# Nanobody mutations against a RelE/ParE family toxin

The target was a type II toxin-antitoxin system RelE/ParE family toxin from Bacteroidota.

Target sequence: MKRYTVVVSQTAERELSKLPARTVERIINVLKSLEQNPRPVSCRKLKGYKNLWRFRIGDYRVIYSIDDIILLVDVREAGHRKDIYNKL

Starting nanobody (the binder), numbered sequentially: QVQLQESGGGLVQAGGSLRLSCAASGSTSSIKSTGWYRQAPGKEREQVAGITSGGLTMYADSVKGRFTISRDNDTVYLQMNSLKPEDTAVYYCAASPEYMILSEGRYEYWGQGTQVTVSS

Predicted structure:
């Protein structure tokens, strides 16, 4: 069974580095699961955007894109729900 | 134009420690992430740990709490404590110009590997 490659954008890397370590660990666990299933029932496609998806960990949100041709999940942004929606 | 050289492998008794080093040379300013991988005989290669140039780290569940990845300039280290026989494998260093901390399929540069053997 093919697995997706999960990469983190420069923006998302900076944002994740600012979050509490416990929250980052929880986010990383979900990102690992995206390697096998990039569209779990717990995620949501964002309307009004081309191919952006979201999952939530407490008050934090993670935005990612999926490319099924090259099997790539690209983590675009991560942060508190107030902050991440202002950036979009 | 990046070369990676692992060192620090060897034979150790269970419960012991080893520190692996991955020295990068060449166009090293392009590296955004470095990962440690391992492959035991008859098993698929698996990611052990990863680190980005900004310091974001990741660990496989099987090594969390026992292994620590760190970076000092162009050298990435893997401190392996409380070693178990199941940690026996060839350990590979890999590097990417992308922030790739979870998956092996996109790493452009690979070292030749260093053997770690943990006896009971």

All structures and effects described here were computed, not measured.

## Serine in place of Pro97, valine in place of Leu102

The variant with both CDR3 mutations was predicted to associate more readily than the starting design and became the incumbent. Position 97 made no steady contact either way, while the shorter Val102 kept leucine's packing against target Val6, Leu31 and Lys32. The contacts did not explain the gain, and neither mutation was tested alone.

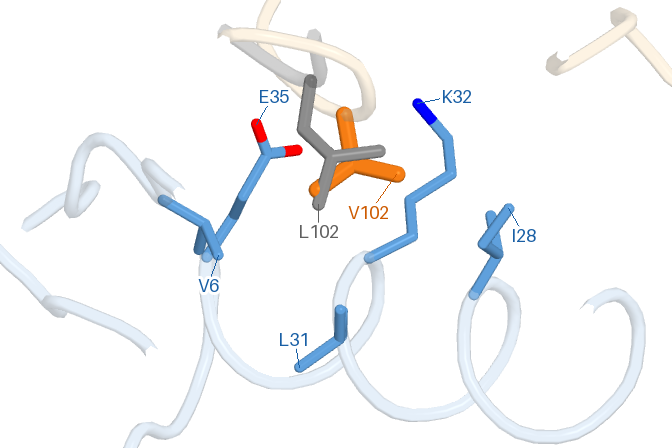
Valine (orange) in place of binder Leu102 (gray), with target Val6, Ile28, Leu31, Lys32 and Glu35 (blue). Dashes in these pictures mark polar contacts in a single prediction; the text goes by what most predictions agree on, which may be fewer bonds.

## Phenylalanine in place of Leu56

Following this CDR2 mutation, the modelled complex was far less stable. Leucine had packed against target Glu13 and Leu16; the ring also reached Ser17, Val24 and Ile28, while binder Ile101 lost Ile28. The extra bulk may have crowded this helical surface.

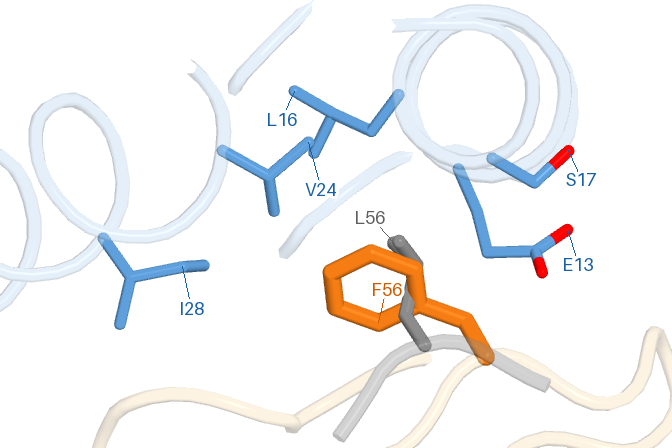
Phenylalanine in place of Leu56, with target Glu13, Leu16, Ser17, Val24 and Ile28.

## Alanine in place of Gly54

The computed change in binding for this CDR2 mutation was a large decrease. The backbone hydrogen bond to target Glu13 survived, but binder Met100 lost target Val7 and Ile101 lost Ile28. The loop may need glycine's small size or backbone freedom.

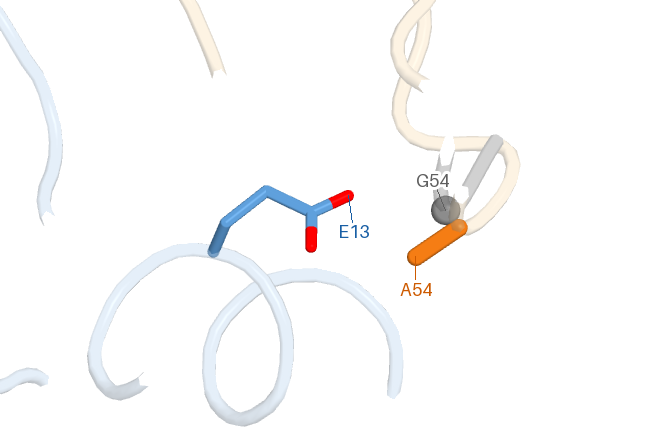
Alanine in place of Gly54, with target Glu13.

## Alanine in place of Leu56

This mutation was predicted to impair binding severely. The variant could not be placed reliably on the target, and a methyl group probably could not replace leucine's packing on target Glu13 and Leu16. Together with the phenylalanine result, this suggested a need for a medium-sized hydrophobic residue.

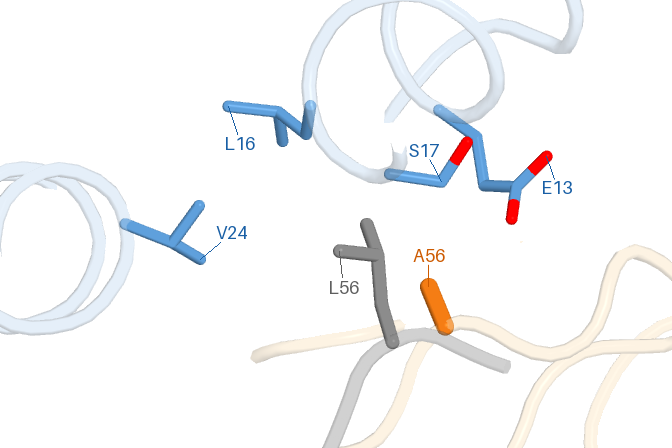
Alanine in place of Leu56, with target Glu13, Leu16, Ser17 and Val24.

## Alanine in place of Met58, glutamate in place of Ile101

With these mutations in CDR2 and CDR3, predicted affinity worsened sharply. Both original residues had packed against target Ile28, and Ile101 also against Val8, whereas the variant had no dependable binding arrangement. Lost packing, a charge beside nonpolar residues, or both could have been responsible.

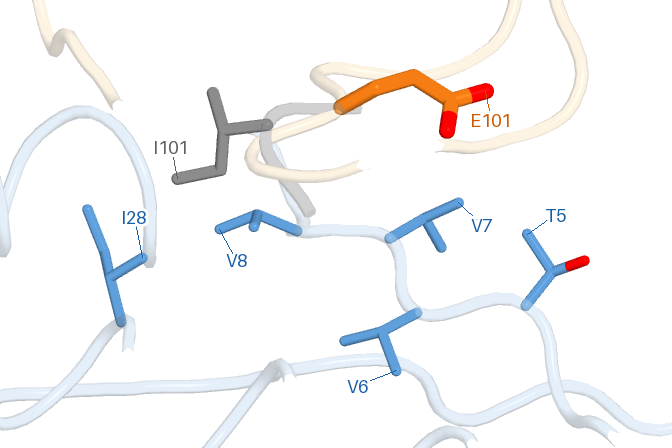
Glutamate in place of Ile101, with the variant laid onto the earlier pose beside target Thr5 to Val8 and Ile28.

## Valine in place of Ile101

This CDR3 variant was predicted to associate more readily and became the incumbent. Valine gave up isoleucine's contacts with target Val8 and Ile28, and the binder shifted. Its Met100 reached Val8, Ser53 hydrogen-bonded to Glu13, and Leu56 exchanged Leu16 for Val24, while Tyr99 lost its packing and backbone hydrogen bond with Val8. The smaller residue may have let its neighbours settle better.

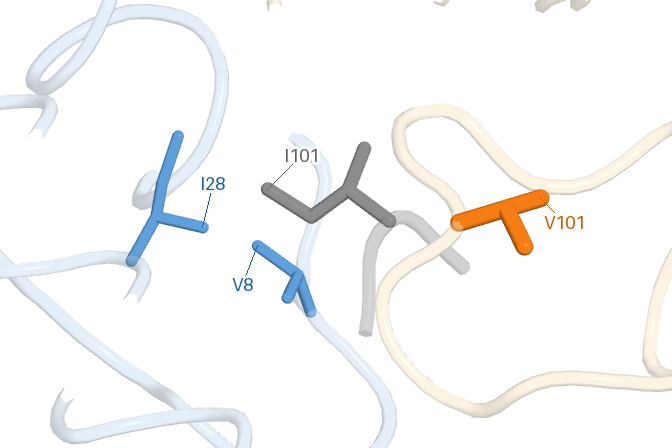
Valine in place of Ile101, with target Val8 and Ile28.

## Aspartate in place of Tyr59

Following this CDR2 mutation, the modelled complex was about equally stable, and the incumbent stayed. Tyrosine had made no lasting contact. Aspartate brought a like charge near target Glu25, apparently at little cost.

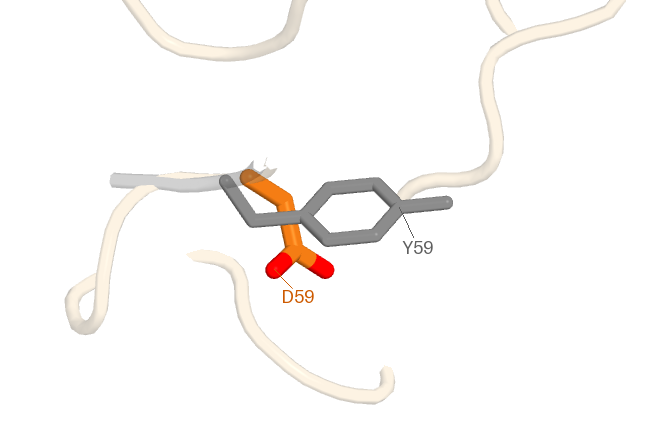
Aspartate in place of Tyr59, with no target residue close enough to be drawn.

## Leucine in place of Tyr99

Computed binding showed a large decrease for this CDR3 mutation. Leucine kept tyrosine's packing on target Gln10 and Glu13 and restored both the packing and backbone hydrogen bond with Val8. However, the binder shifted: Ser53 lost its bond to Glu13, and Leu56 left Ser17 and Val24 for Leu16. A wholly nonpolar side chain may have been ill suited to its polar neighbours.

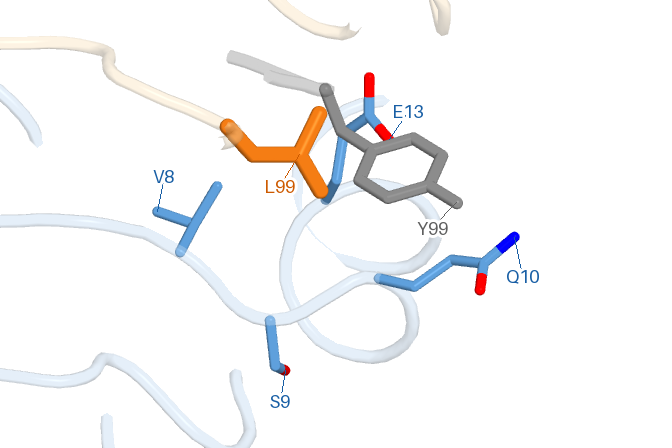
Leucine in place of Tyr99, with target Val8, Ser9, Gln10 and Glu13.

## Valine in place of Ser53

This CDR2 mutation was predicted to impair binding. Valine, lacking a hydroxyl, lost serine's hydrogen bond to target Glu13 and made no steady contact. Binder Met100 also lost Glu13, although Leu56 regained Leu16. Weaker engagement of the glutamate was a plausible cause.

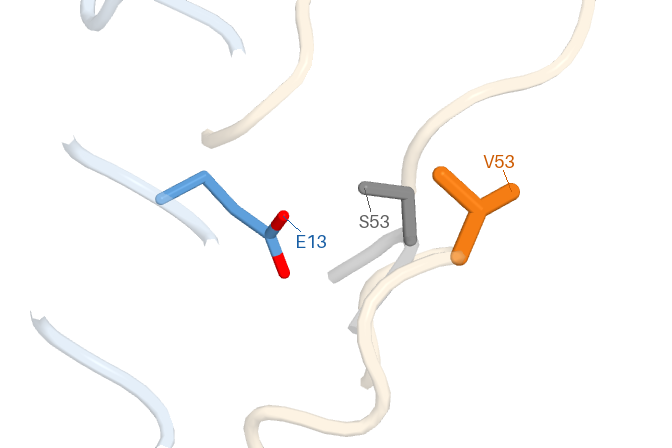
Valine in place of Ser53, with target Glu13.

## Aspartate in place of Tyr99

With this mutation, predicted affinity worsened. Aspartate packed against target Val8 and hydrogen-bonded to it through the backbone, but gave up tyrosine's packing on Gln10 and Glu13. Its negative charge near Glu13 probably caused repulsion. The binder shifted, with Ser53 losing Glu13 and Met58 losing Ile28.

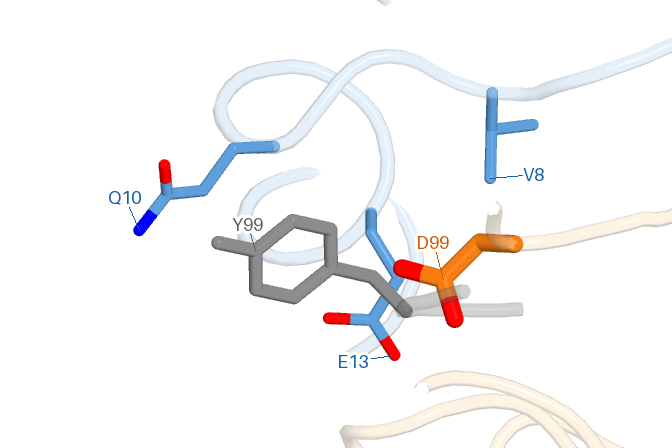
Aspartate in place of Tyr99, with target Val8, Gln10 and Glu13.

## Tyrosine in place of Met100

This CDR3 variant was predicted to associate less readily than the incumbent. Methionine had bridged the target's strand and helices through Val8, Glu13, Leu16 and Ile28. In a shifted pose, tyrosine lay against Thr5 and Val7 on the strand instead. The rigid ring probably could not fit where the flexible chain had.

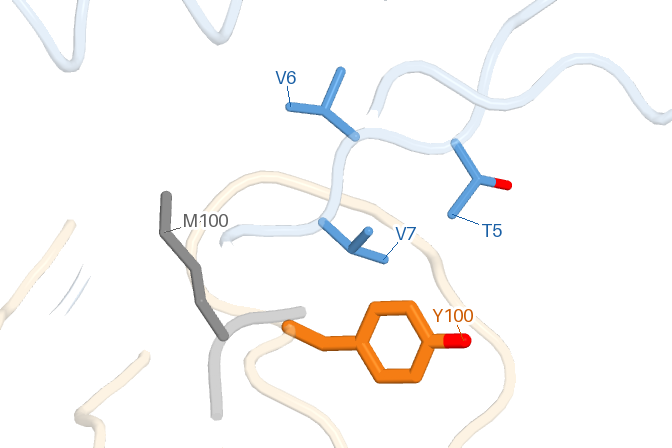
Tyrosine in place of Met100, with the old binder laid onto the new pose beside target Thr5, Val6 and Val7.

## Arginine in place of Ser103

Following this CDR3 mutation, the modelled complex was less stable. Serine's hydrogen bond to target Glu35 gave way to packing on Arg3 and Thr5, which brought positive charges together. The binder shifted and Ser53 lost Glu13. Both repulsion and bulk may have contributed.

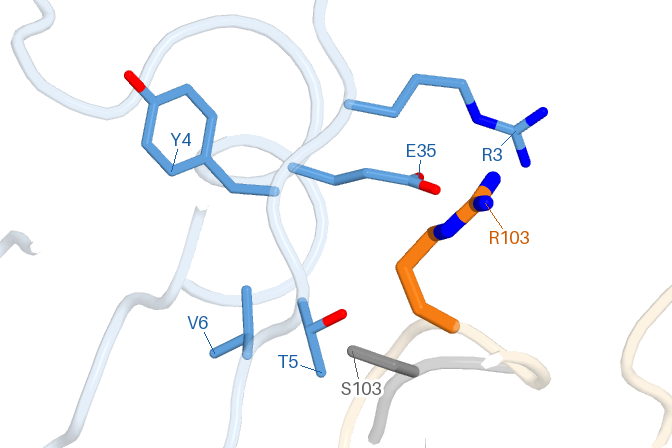
Arginine in place of Ser103, with target Arg3, Tyr4, Thr5, Val6 and Glu35.

## Aspartate in place of Gly105

Computed binding increased with this CDR3 mutation, and the variant became the incumbent. Glycine had made no steady contact, whereas aspartate formed a salt bridge with target Arg3, though it also lay near the like-charged Glu35. A polar side chain appeared to suit this charged patch.

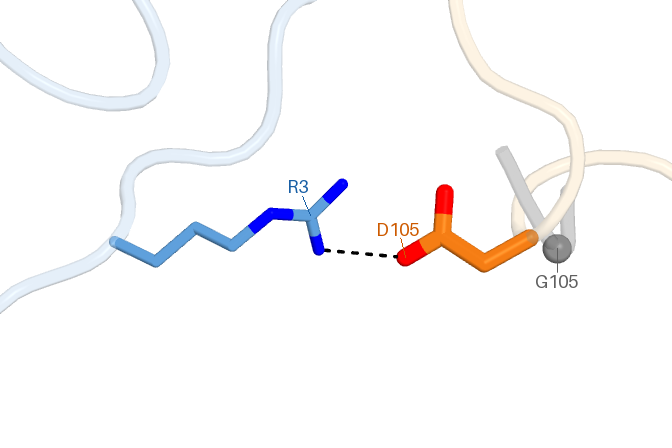
Aspartate in place of Gly105, with target Arg3.

## Asparagine in place of Tyr99

This mutation was predicted to leave binding about unchanged and was not kept. In a shifted pose, tyrosine's packing on target Gln10 and Glu13 gave way to hydrogen bonds with Glu13 and the Val8 backbone. Leucine and aspartate had also bonded to that backbone, so the better tolerance of asparagine more likely reflected its neutral, polar side chain.

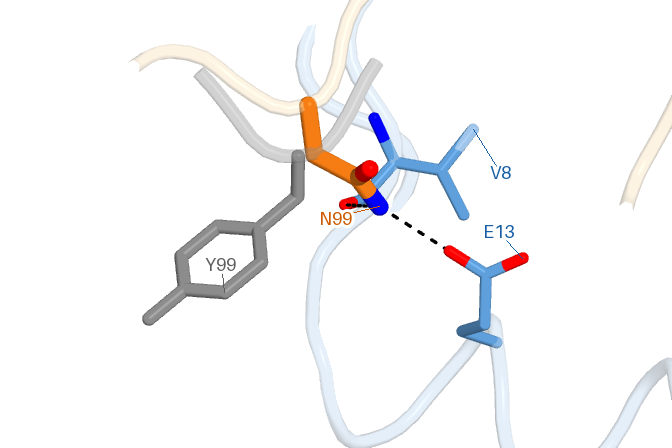
Asparagine in place of Tyr99, with the old binder laid onto the new pose beside target Val8 and Glu13.

## Asparagine in place of Asp105

With this mutation, predicted affinity was roughly maintained, and the incumbent kept aspartate. Asparagine only grazed target Arg3, losing the salt bridge but also the like-charge pairing with Glu35. These effects may have cancelled; the negative charge itself did not appear essential.

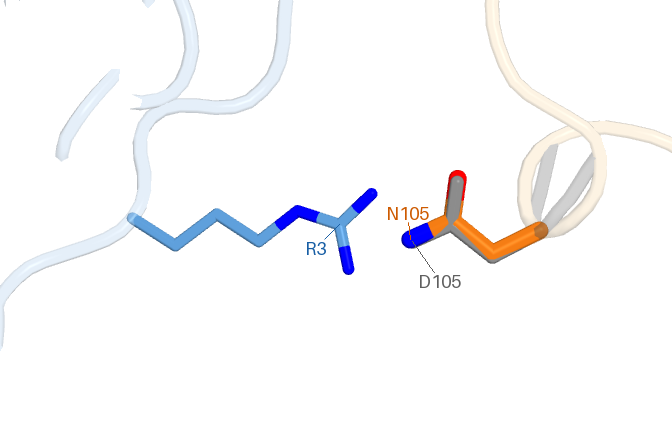
Asparagine in place of Asp105, with target Arg3.

## Phenylalanine in place of Thr52

This CDR2 variant was predicted to associate more readily and became the incumbent. Threonine had packed against and hydrogen-bonded to target Glu13, whereas phenylalanine made no stable contact. Elsewhere, binder Met58 gained packing on target Lys32, Val102 on Val6, and Ser103 on Thr5. The benefit was therefore probably indirect.

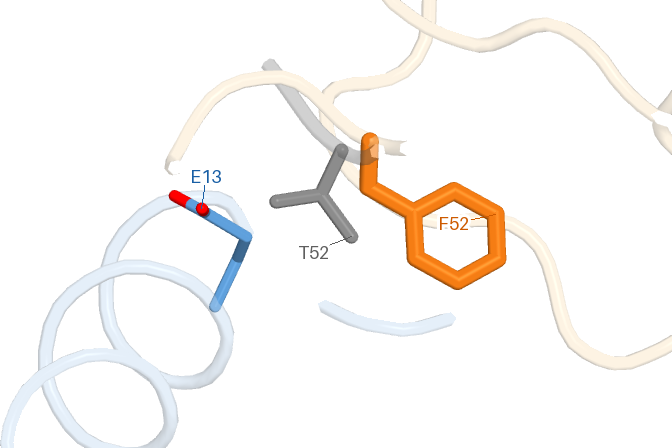
Phenylalanine in place of Thr52, with target Glu13.

## The final design and the target's preferences

The best design came from the last step and carried Phe52, Ser97, Val101, Val102 and Asp105. It was predicted to bind far better than the starting nanobody, with a confidently modelled interface.

Final sequence: QVQLQESGGGLVQAGGSLRLSCAASGSTSSIKSTGWYRQAPGKEREQVAGIFSGGLTMYADSVKGRFTISRDNDTVYLQMNSLKPEDTAVYYCAASSEYMVVSEDRYEYWGQGTQVTVSS

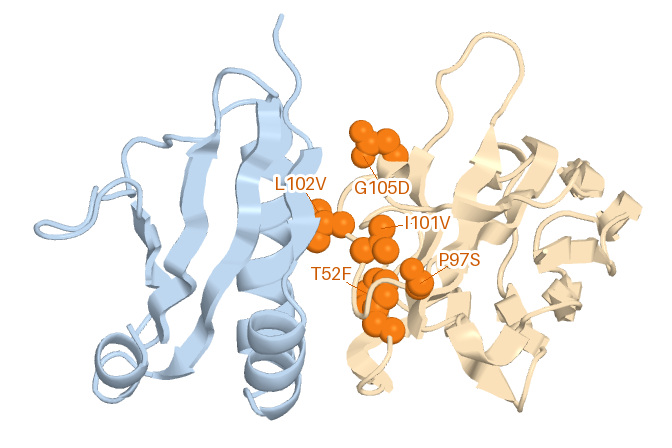
The whole final complex, with the target pale blue, the binder pale orange and side chains that differ from the start as orange spheres.

The predictions favored medium-sized, nonaromatic hydrophobic residues at the core of the interface. Binder Leu56 covered target Leu16, Ser17 and Val24, and Met100 spanned Val8, Glu13, Leu16 and Ile28. Met58 packed on Ile28 and Lys32, and Val102 on Val6, Leu31 and Lys32. Valine was preferred to isoleucine at 101 and phenylalanine to threonine at 52, although neither made steady contact.

Around target Glu13, the models favored Gly54 with its backbone hydrogen bond, serine over valine at 53, and tyrosine or asparagine at 99. Along the strand they favored small polar residues: Ser103, bonded to the target's Val6 backbone and to Glu35, and aspartate or asparagine at 105. In the final model, Asp105 engaged target Thr5 rather than Arg3, binder Arg106 packed on Thr5 and Val7, and framework Lys64 kept its salt bridge with Glu25.

The predictions argued against aromatic rings at 56 and 100, alanine at 54 or 56, leucine or aspartate at 99, arginine at 103, and alanine at 58 combined with glutamate at 101.